Engineer: What is the target?

Analyst: A bacterial recombinase family protein, possibly just one domain of it. The site combines a helical face with a neighbouring strand and loops.

Engineer: The target sequence is MLKYFIYCRKSTEEEERQILSIEAQLTELREYANREGLLIINEFTESKTAKEPGRPVFNQMVSEIEQGSAQDILAWNPDRLVRNSVDGGKIIYLVATGKIQSLKFPTLSK

The starting binder is this nanobody: EVQLVESGGGVVQPGGSLRLSCVASRIGYSLDFVAWYRQTPGNQRDWLATILGEDIIRYADSVKGRFTVSRDNAKNTVYLQMNSLRPEDTALYYCRDLVNSYWGQGTLVTVSS

A model of the two together, with the target as the first chain:
């Protein structure tokens, strides 16, 4: 059975736009996972603060996938998971080494 | 269901070039996150390159500088431009949609004199 991590992200700079709150992302992704019968191993949520630069929760999730704890990522849409070349490069590394099976986004495919 | 379709393979002499194309069978299916692979008989598929969205691209060391991935959004097509081809590039080439892990059936590239 494939093992999924849920990843949600919203920065304080995104509070005013059409970006779902982390709670709304979790609600939608849990419902999607239940409907599709996906095995969720863990949920990673990340909100940026002035005291926590970068994406430490994203980096922890990447490390756990590299170690084999899960093979799939479920996020609301691509820009929640990949926003820049550095983080994209980390995802590509997991693809290249065969650690990732799929990157599911409910907003992209039906 | 969605199928990916590779095309553009063929026979070429060493030093030659080919451009492979990858399209989805469903009109409107976005090819935003795509990887290219190749496979020789008896071996696992080797990762060659990945494009995420518009400008996040990485290559395997074995093809860096010779192969280029690009996308034409108007045609919803992902390309693999292969230059300076060598006999060891002979393989069945696949594209893979990373969103749903769809694969194509492959297009054969043969580099020989």
């Amino acid at each position: 059975m494939l093992k999924y991590f849920i990843y949600c992200r919203k920065s304080t700079e995104e509070e005013e736009r059409q970006i779902l709150s982390i709670e709304a992302q979790l609600t939608e992704l849990r419902e999607y996972a239940n409907r599709e019968g996906l095995l969720i191993i863990n949920e990673f949520t990340e909100s940026k603060t002035a005291k926590e630069p970068g994406r430490p929760v994203f980096n922890q999730m990447v490390s756990e996938i590299e170690q084999g704890s899960a093979q799939d990522i479920l996020a609301w849409n691509p820009d929640r998971l990949v926003r820049n070349s550095v983080d994209g490069g980390k995802i590509i590394y997991l693809v290249a080494t065969g650690k990732i099976q799929s990157l599911k986004f409910p907003t992209l495919s039906k | 269901e969605v199928q990916l379709v590779e095309s553009g393979g063929g026979v070429v002499q060493p030093g030659g070039s080919l451009r492979l194309s990858c399209v989805a069978s469903r009109i409107g299916y976005s090819l935003d996150f795509v990887a290219w692979y190749r496979q020789t008989p008896g071996n696992q598929r080797d990762w060659l390159a990945t494009i995420l969205g518009e400008d996040i691209i990485r290559y395997a060391d074995s093809v860096k500088g010779r192969f280029t991935v690009s996308r034409d959004n108007a045609k919803n097509t992902v390309y693999l431009q292969m230059n300076s081809l060598r006999p060891e590039d002979t393989a069945l080439y696949y594209c893979r949609d990373l969103v749903n892990s769809y694969w194509g059936q492959g297009t054969l590239v043969t580099v020989s004199s």

How do they meet?

Analyst: Numbering runs sequentially along each chain. The binder's CDR2 and framework Trp47 cover the helical face around target Ile92, while CDR3 follows the strand from target Ser102 to Lys104. Every structure and binding effect here comes from modelling, and none is an experimental finding.

Engineer: What does L52I+L98I do?

Analyst: It is predicted to impair binding severely. In the starting design, binder Leu52 covers target Val82, Gly88, Ile91 and Ile92, while binder Leu98 touches target Val95 and pairs backbones with target Leu103. The candidate cannot be placed reliably, so neither change can be singled out.

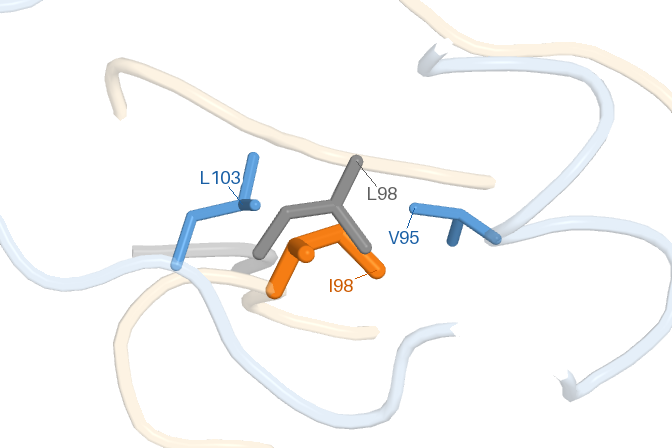
L98I near target Val95 and Leu103, with the old side chain gray, the new one orange and target residues blue. These views use one predicted model apiece and draw its polar contacts as dashes; a bond that most other predictions lack is treated as absent in the text.

Engineer: And N100L?

Analyst: This candidate underperforms badly in silico. Binder Asn100 hydrogen-bonds to target Lys104, which a leucine side chain cannot do. No dependable pose emerges, suggesting that the lysine needs a polar partner.

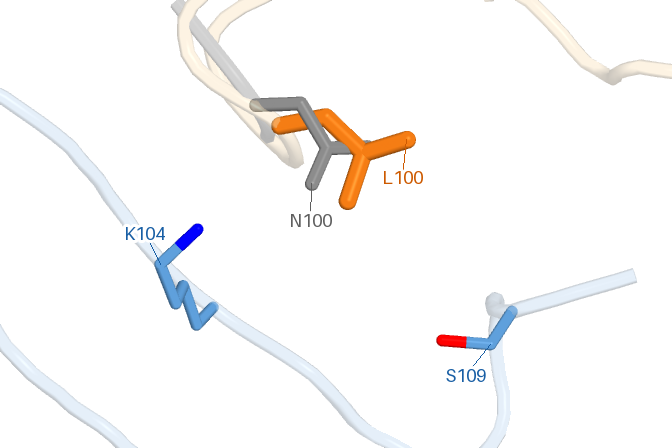
N100L near target Lys104 and Ser109.

Engineer: What about L98T?

Analyst: It is predicted to be strongly deleterious. Threonine still reaches target Val95, but the backbone bond to target Leu103 disappears. Binder Phe33 also shifts from target Pro78 and Phe105 toward Ile91 and Ile92, so the leucine may help seat the wider interface.

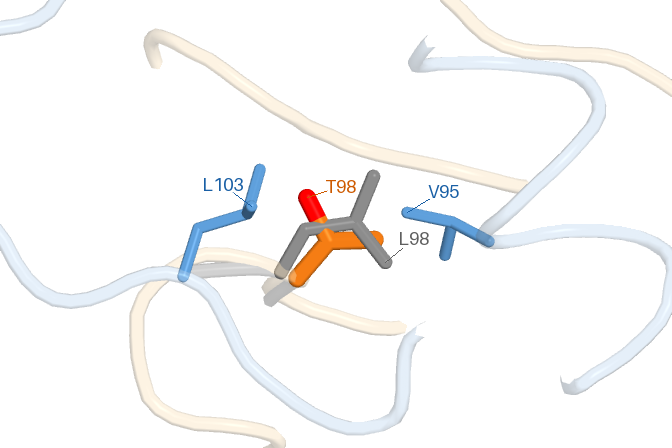
L98T near target Val95 and Leu103.

Engineer: How does I56M fare in CDR2?

Analyst: It is predicted to impair binding greatly. Methionine keeps target Asn84 and Ser85 but trades Gly88 for Val82, and binder Ser101 loses its hydrogen bond to target Gln101. The compact, branched isoleucine perhaps fits better against the helix.

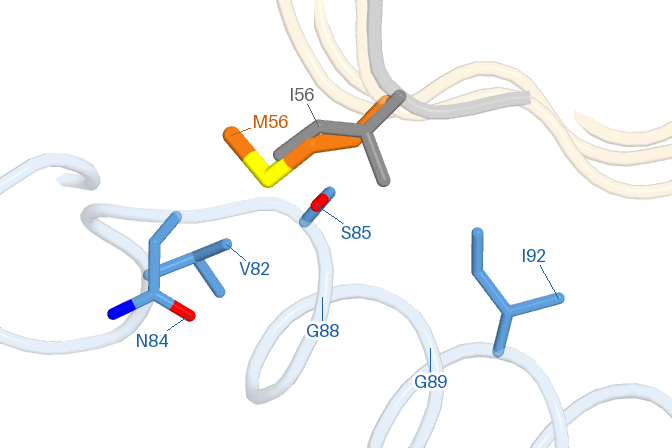
I56M near target Val82, Asn84, Ser85 and Gly88.

Engineer: And I57W+L98T?

Analyst: The pair falls far behind in silico. Binder Ile57 only grazes target Ile92, and tryptophan finds no lasting contact. Thr98 again lacks the backbone bond to target Leu103, and since L98T alone fares badly, it could explain the result.

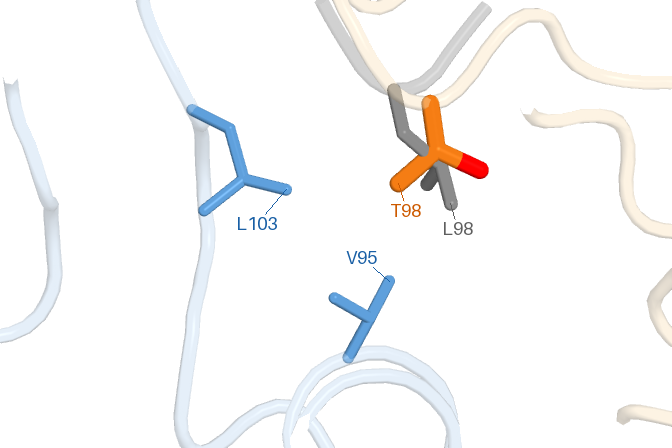
L98T near target Val95 and Leu103.

Engineer: What does I57F do?

Analyst: It is predicted to be deleterious. Like isoleucine, the ring only brushes target Ile92, while binder Arg58 gains contact with target Gly89. These contacts do not explain the decline.

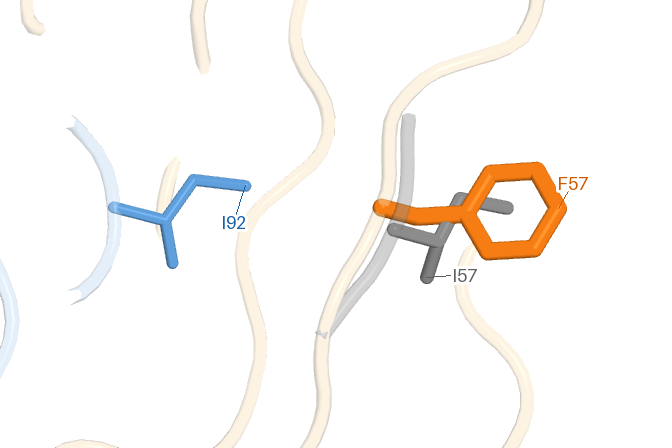
I57F near target Ile92.

Engineer: How about T50I+I57N?

Analyst: A large loss of binding is predicted. Binder Thr50 rests against target Ile92, with binder Ile57 at its fringe, and the candidate has no reliable placement. Extra bulk at 50 or polarity at 57 could be responsible.

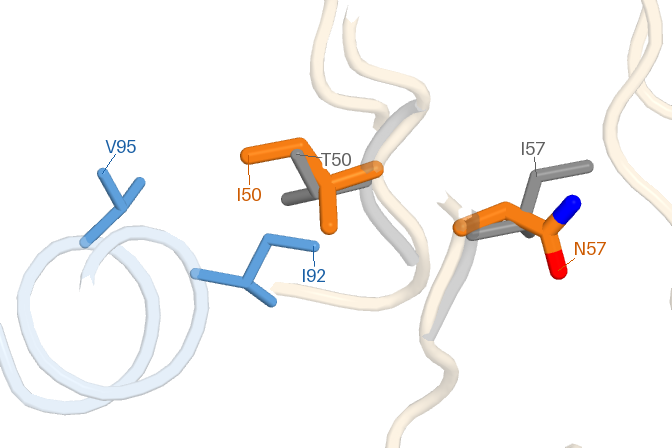
T50I+I57N near target Ile92 and Val95.

Engineer: And R26L+L98I?

Analyst: It underperforms by a wide margin in silico. In CDR1, Leu26 loses the arginine's hydrogen bond to the backbone of target Lys110. Binder Ile98 keeps target Val95 and the backbone pairing, even adding contact with target Leu103, but binder Ser101 releases target Gln101. The blame cannot be divided.

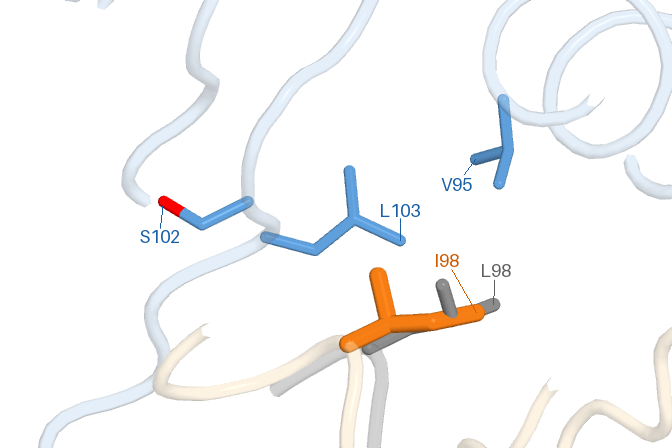
L98I near target Val95, Ser102 and Leu103.

Engineer: What happens with R26F+R96S?

Analyst: Predicted binding is severely impaired. The arginines hydrogen-bond to the target backbone at Lys110 and Gln101 respectively, and neither replacement holds a contact. Binder Asn100 also loses target Lys104, so the polar attachment of CDR3 appears to loosen.

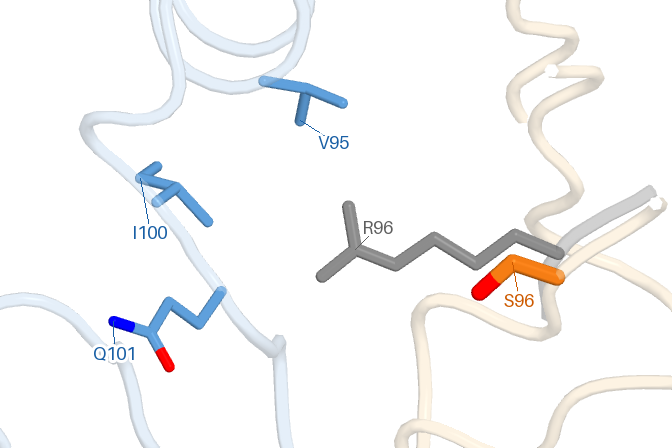
R96S near target Val95, Ile100 and Gln101.

Engineer: And R58G?

Analyst: It is predicted to improve binding and becomes the current lead. Binder Arg58 hydrogen-bonds to target Ser85 and leans on Ile92, whereas glycine hardly reaches Ile92. Binder Arg26 also loses target Lys110. Lost contacts do not explain a gain, though removing a long side chain might let CDR2 settle more comfortably.

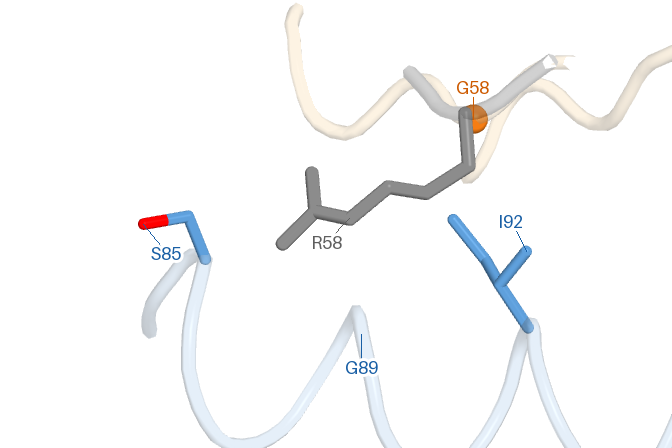
R58G near target Ser85, Gly89 and Ile92.

Engineer: With Gly58 carried forward, what does L52S+S101D do?

Analyst: It is predicted to be highly deleterious. Serine at 52 removes hydrophobic cover from target Ile91 and Ile92, while aspartate puts a charge where binder Ser101 bonds to the backbone of target Gln101. Either could hurt, and the pose is too uncertain to say which.

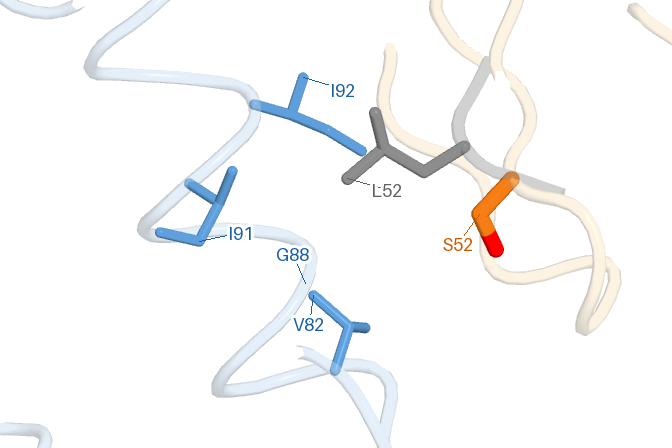
L52S near target Val82, Gly88, Ile91 and Ile92.

Engineer: And A35W+V99L?

Analyst: It heavily underperforms the current lead in silico. Binder Ala35 skims target Val95, and binder Val99 lies against target Phe105. Both replacements are larger, so crowding is plausible, but there is no trustworthy pose to confirm it.

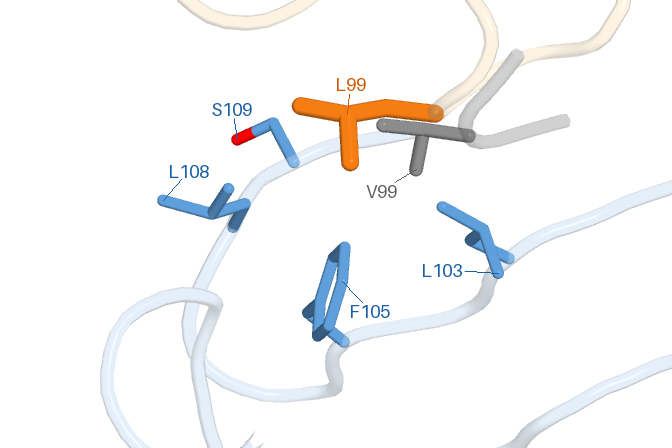
V99L near target Leu103, Phe105 and Leu108.

Engineer: What about A35S+G58L?

Analyst: This is predicted to impair binding sharply. Binder Ser35 remains marginal to target Val95, while Leu58 restores contact with target Ile92. Bulk at 58 may be unwelcome, as R58G suggests, though the new hydroxyl at 35 could also be costly.

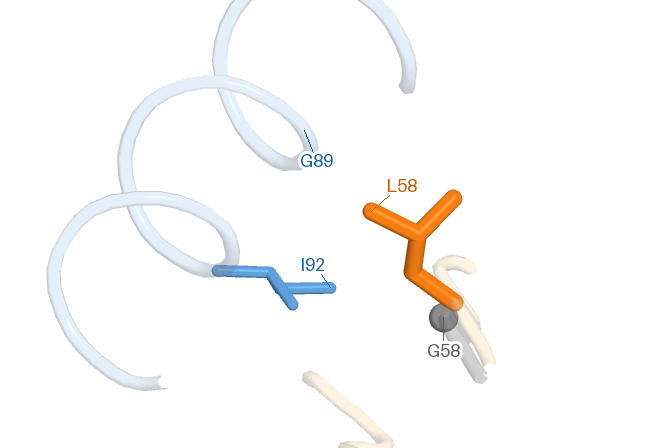
G58L near target Gly89 and Ile92.

Engineer: And D32Y+F33N in CDR1?

Analyst: The pair is predicted to be neutral, so the current lead stays. Asn33 largely gives up the phenylalanine's contacts with target Pro78, Leu103 and Phe105. Tyr32 meets target Pro78 and Leu108, where aspartate only skirts Leu108. One ring may compensate for the other.

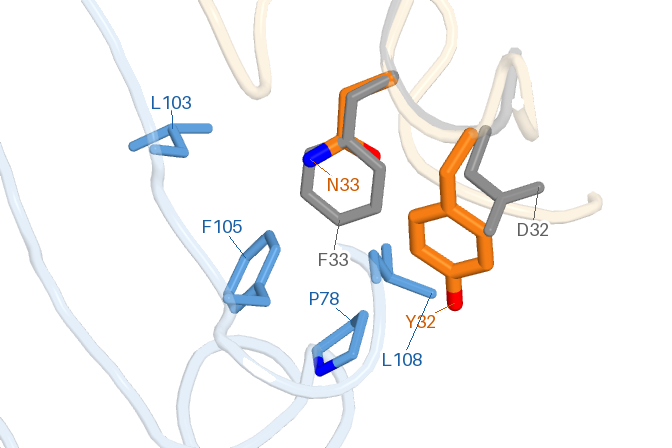
D32Y+F33N near target Pro78, Leu103, Phe105 and Leu108.

Engineer: How does A35W+I57M fare?

Analyst: It trails far behind in silico. Both original residues touch the target only lightly, at Val95 and Ile92 respectively, yet the candidate has no convincing placement. Tryptophan may not fit at 35, although that change is never seen alone.

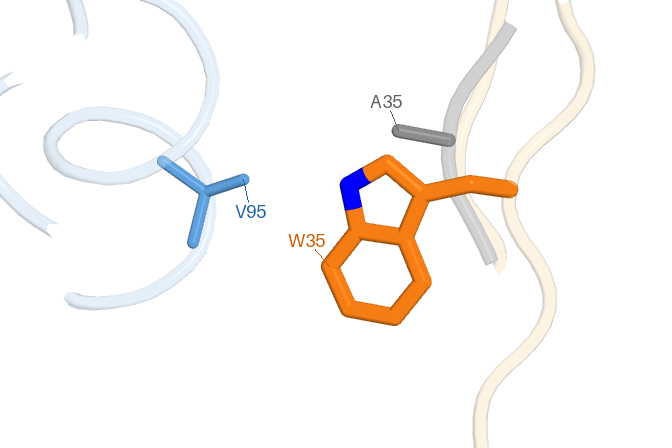
A35W near target Val95.

Engineer: And L52M+R96S?

Analyst: A steep drop in binding is predicted. Binder Met52 keeps the leucine's helix contacts and adds target Val82. Ser96 loses the arginine's hydrogen bonds to the backbone of target Ile100 and Gln101. That seems the likelier cause, since serine is too short to span the gap.

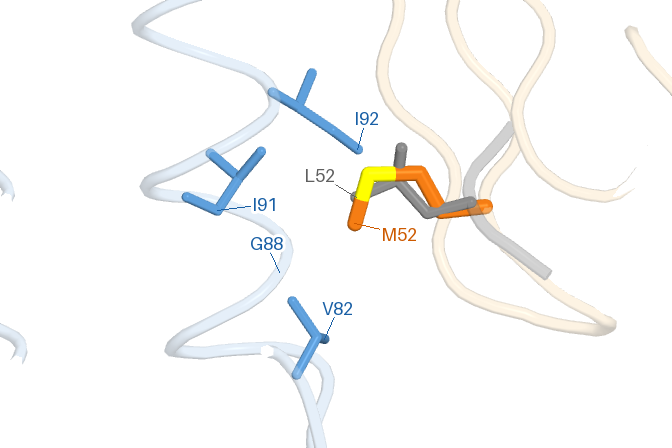
L52M near target Val82, Gly88, Ile91 and Ile92.

Engineer: What does L52I+N100D do?

Analyst: It outperforms the current lead in silico and replaces it. Binder Ile52 preserves contact with target Gly88, Ile91 and Ile92. Binder Asp100 turns the hydrogen bond with target Lys104 into a salt bridge and pairs backbones with target Leu103. Charge complementarity is an attractive explanation, but the changes arrive together.

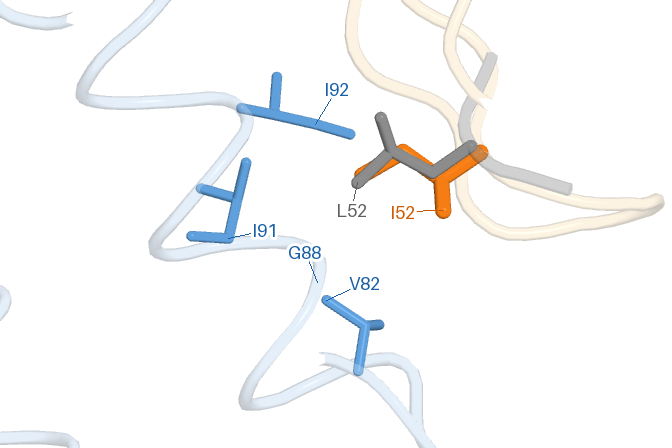
L52I near target Val82, Gly88, Ile91 and Ile92.

Engineer: On top of those, what about G53F+S101N?

Analyst: It is predicted to be beneficial, and both changes join the current lead. Binder Gly53 has no steady partner, whereas phenylalanine covers nonpolar target Pro78 and Val82. Asn101 loses the serine's bond to target Gln101, but binder Leu98 gains target Ile100 and Ser102. Added hydrophobic burial may outweigh the lost bond.

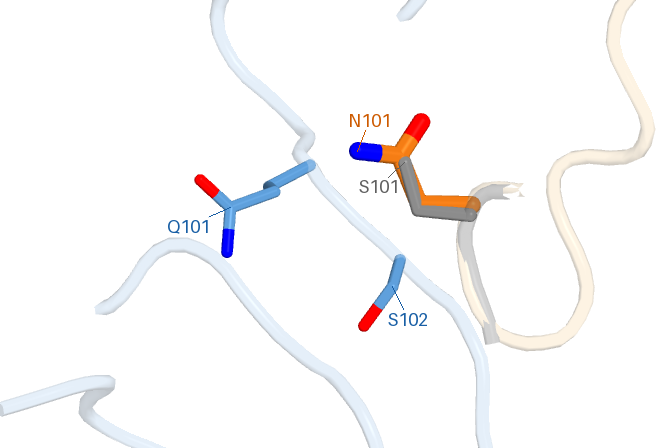
S101N near target Gln101 and Ser102.

Engineer: And R96Y+V99G?

Analyst: The candidate is predicted to be strongly deleterious. Tyr96 keeps the hydrogen bond to the backbone of target Gln101, but Gly99 nearly abandons target Phe105. Binder Leu98 loses its new contacts, and binder Asp100 its backbone pairing. A flexible glycine may loosen CDR3, though tyrosine could contribute.

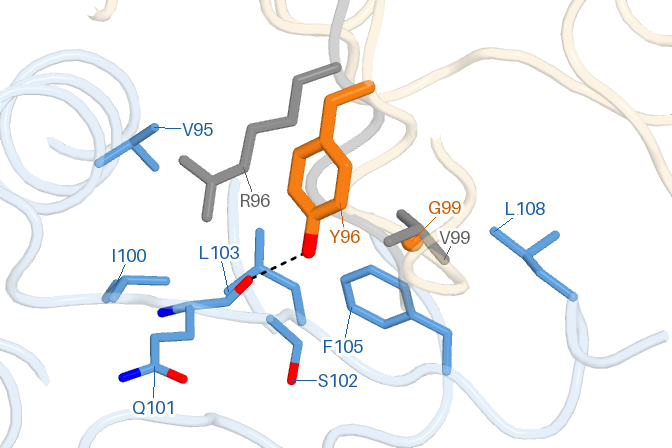
R96Y+V99G near target Gln101, Leu103 and Phe105.

Engineer: Which design is best overall?

Analyst: The one carrying L52I+G53F+R58G+N100D+S101N, which far outperforms the start in silico and has a confidently modelled interface. Its sequence is EVQLVESGGGVVQPGGSLRLSCVASRIGYSLDFVAWYRQTPGNQRDWLATIIFEDIIGYADSVKGRFTVSRDNAKNTVYLQMNSLRPEDTALYYCRDLVDNYWGQGTLVTVSS

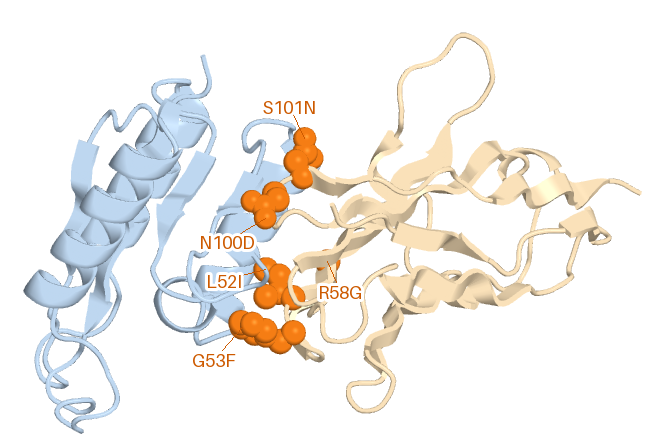
The final complex, with the target pale blue, the binder pale orange and side chains that differ from the start as orange spheres.

Engineer: What does this target want from a binder?

Analyst: The predictions favor hydrophobic cover of the helical face, with binder Trp47, Thr50 and Ile52 around target Ile92 and binder Ile56 by target Gly88. Aromatic rings suit the patch around target Pro78, supplied here by binder Phe33 and Phe53.

Along the strand, they favor binder Leu98 and Val99 against target Val95, Leu103 and Phe105, with backbone pairing intact. Binder position 96 appears to need a long hydrogen-bond donor for the backbone of target Gln101, and position 100 a polar, probably acidic, partner for target Lys104.

In the binder, they disfavor threonine at 98, leucine at 100, methionine at 56 and phenylalanine at 57. Less certainly, they argue against bulk at 35 or 58 and against shrinking 52, 96 or 99.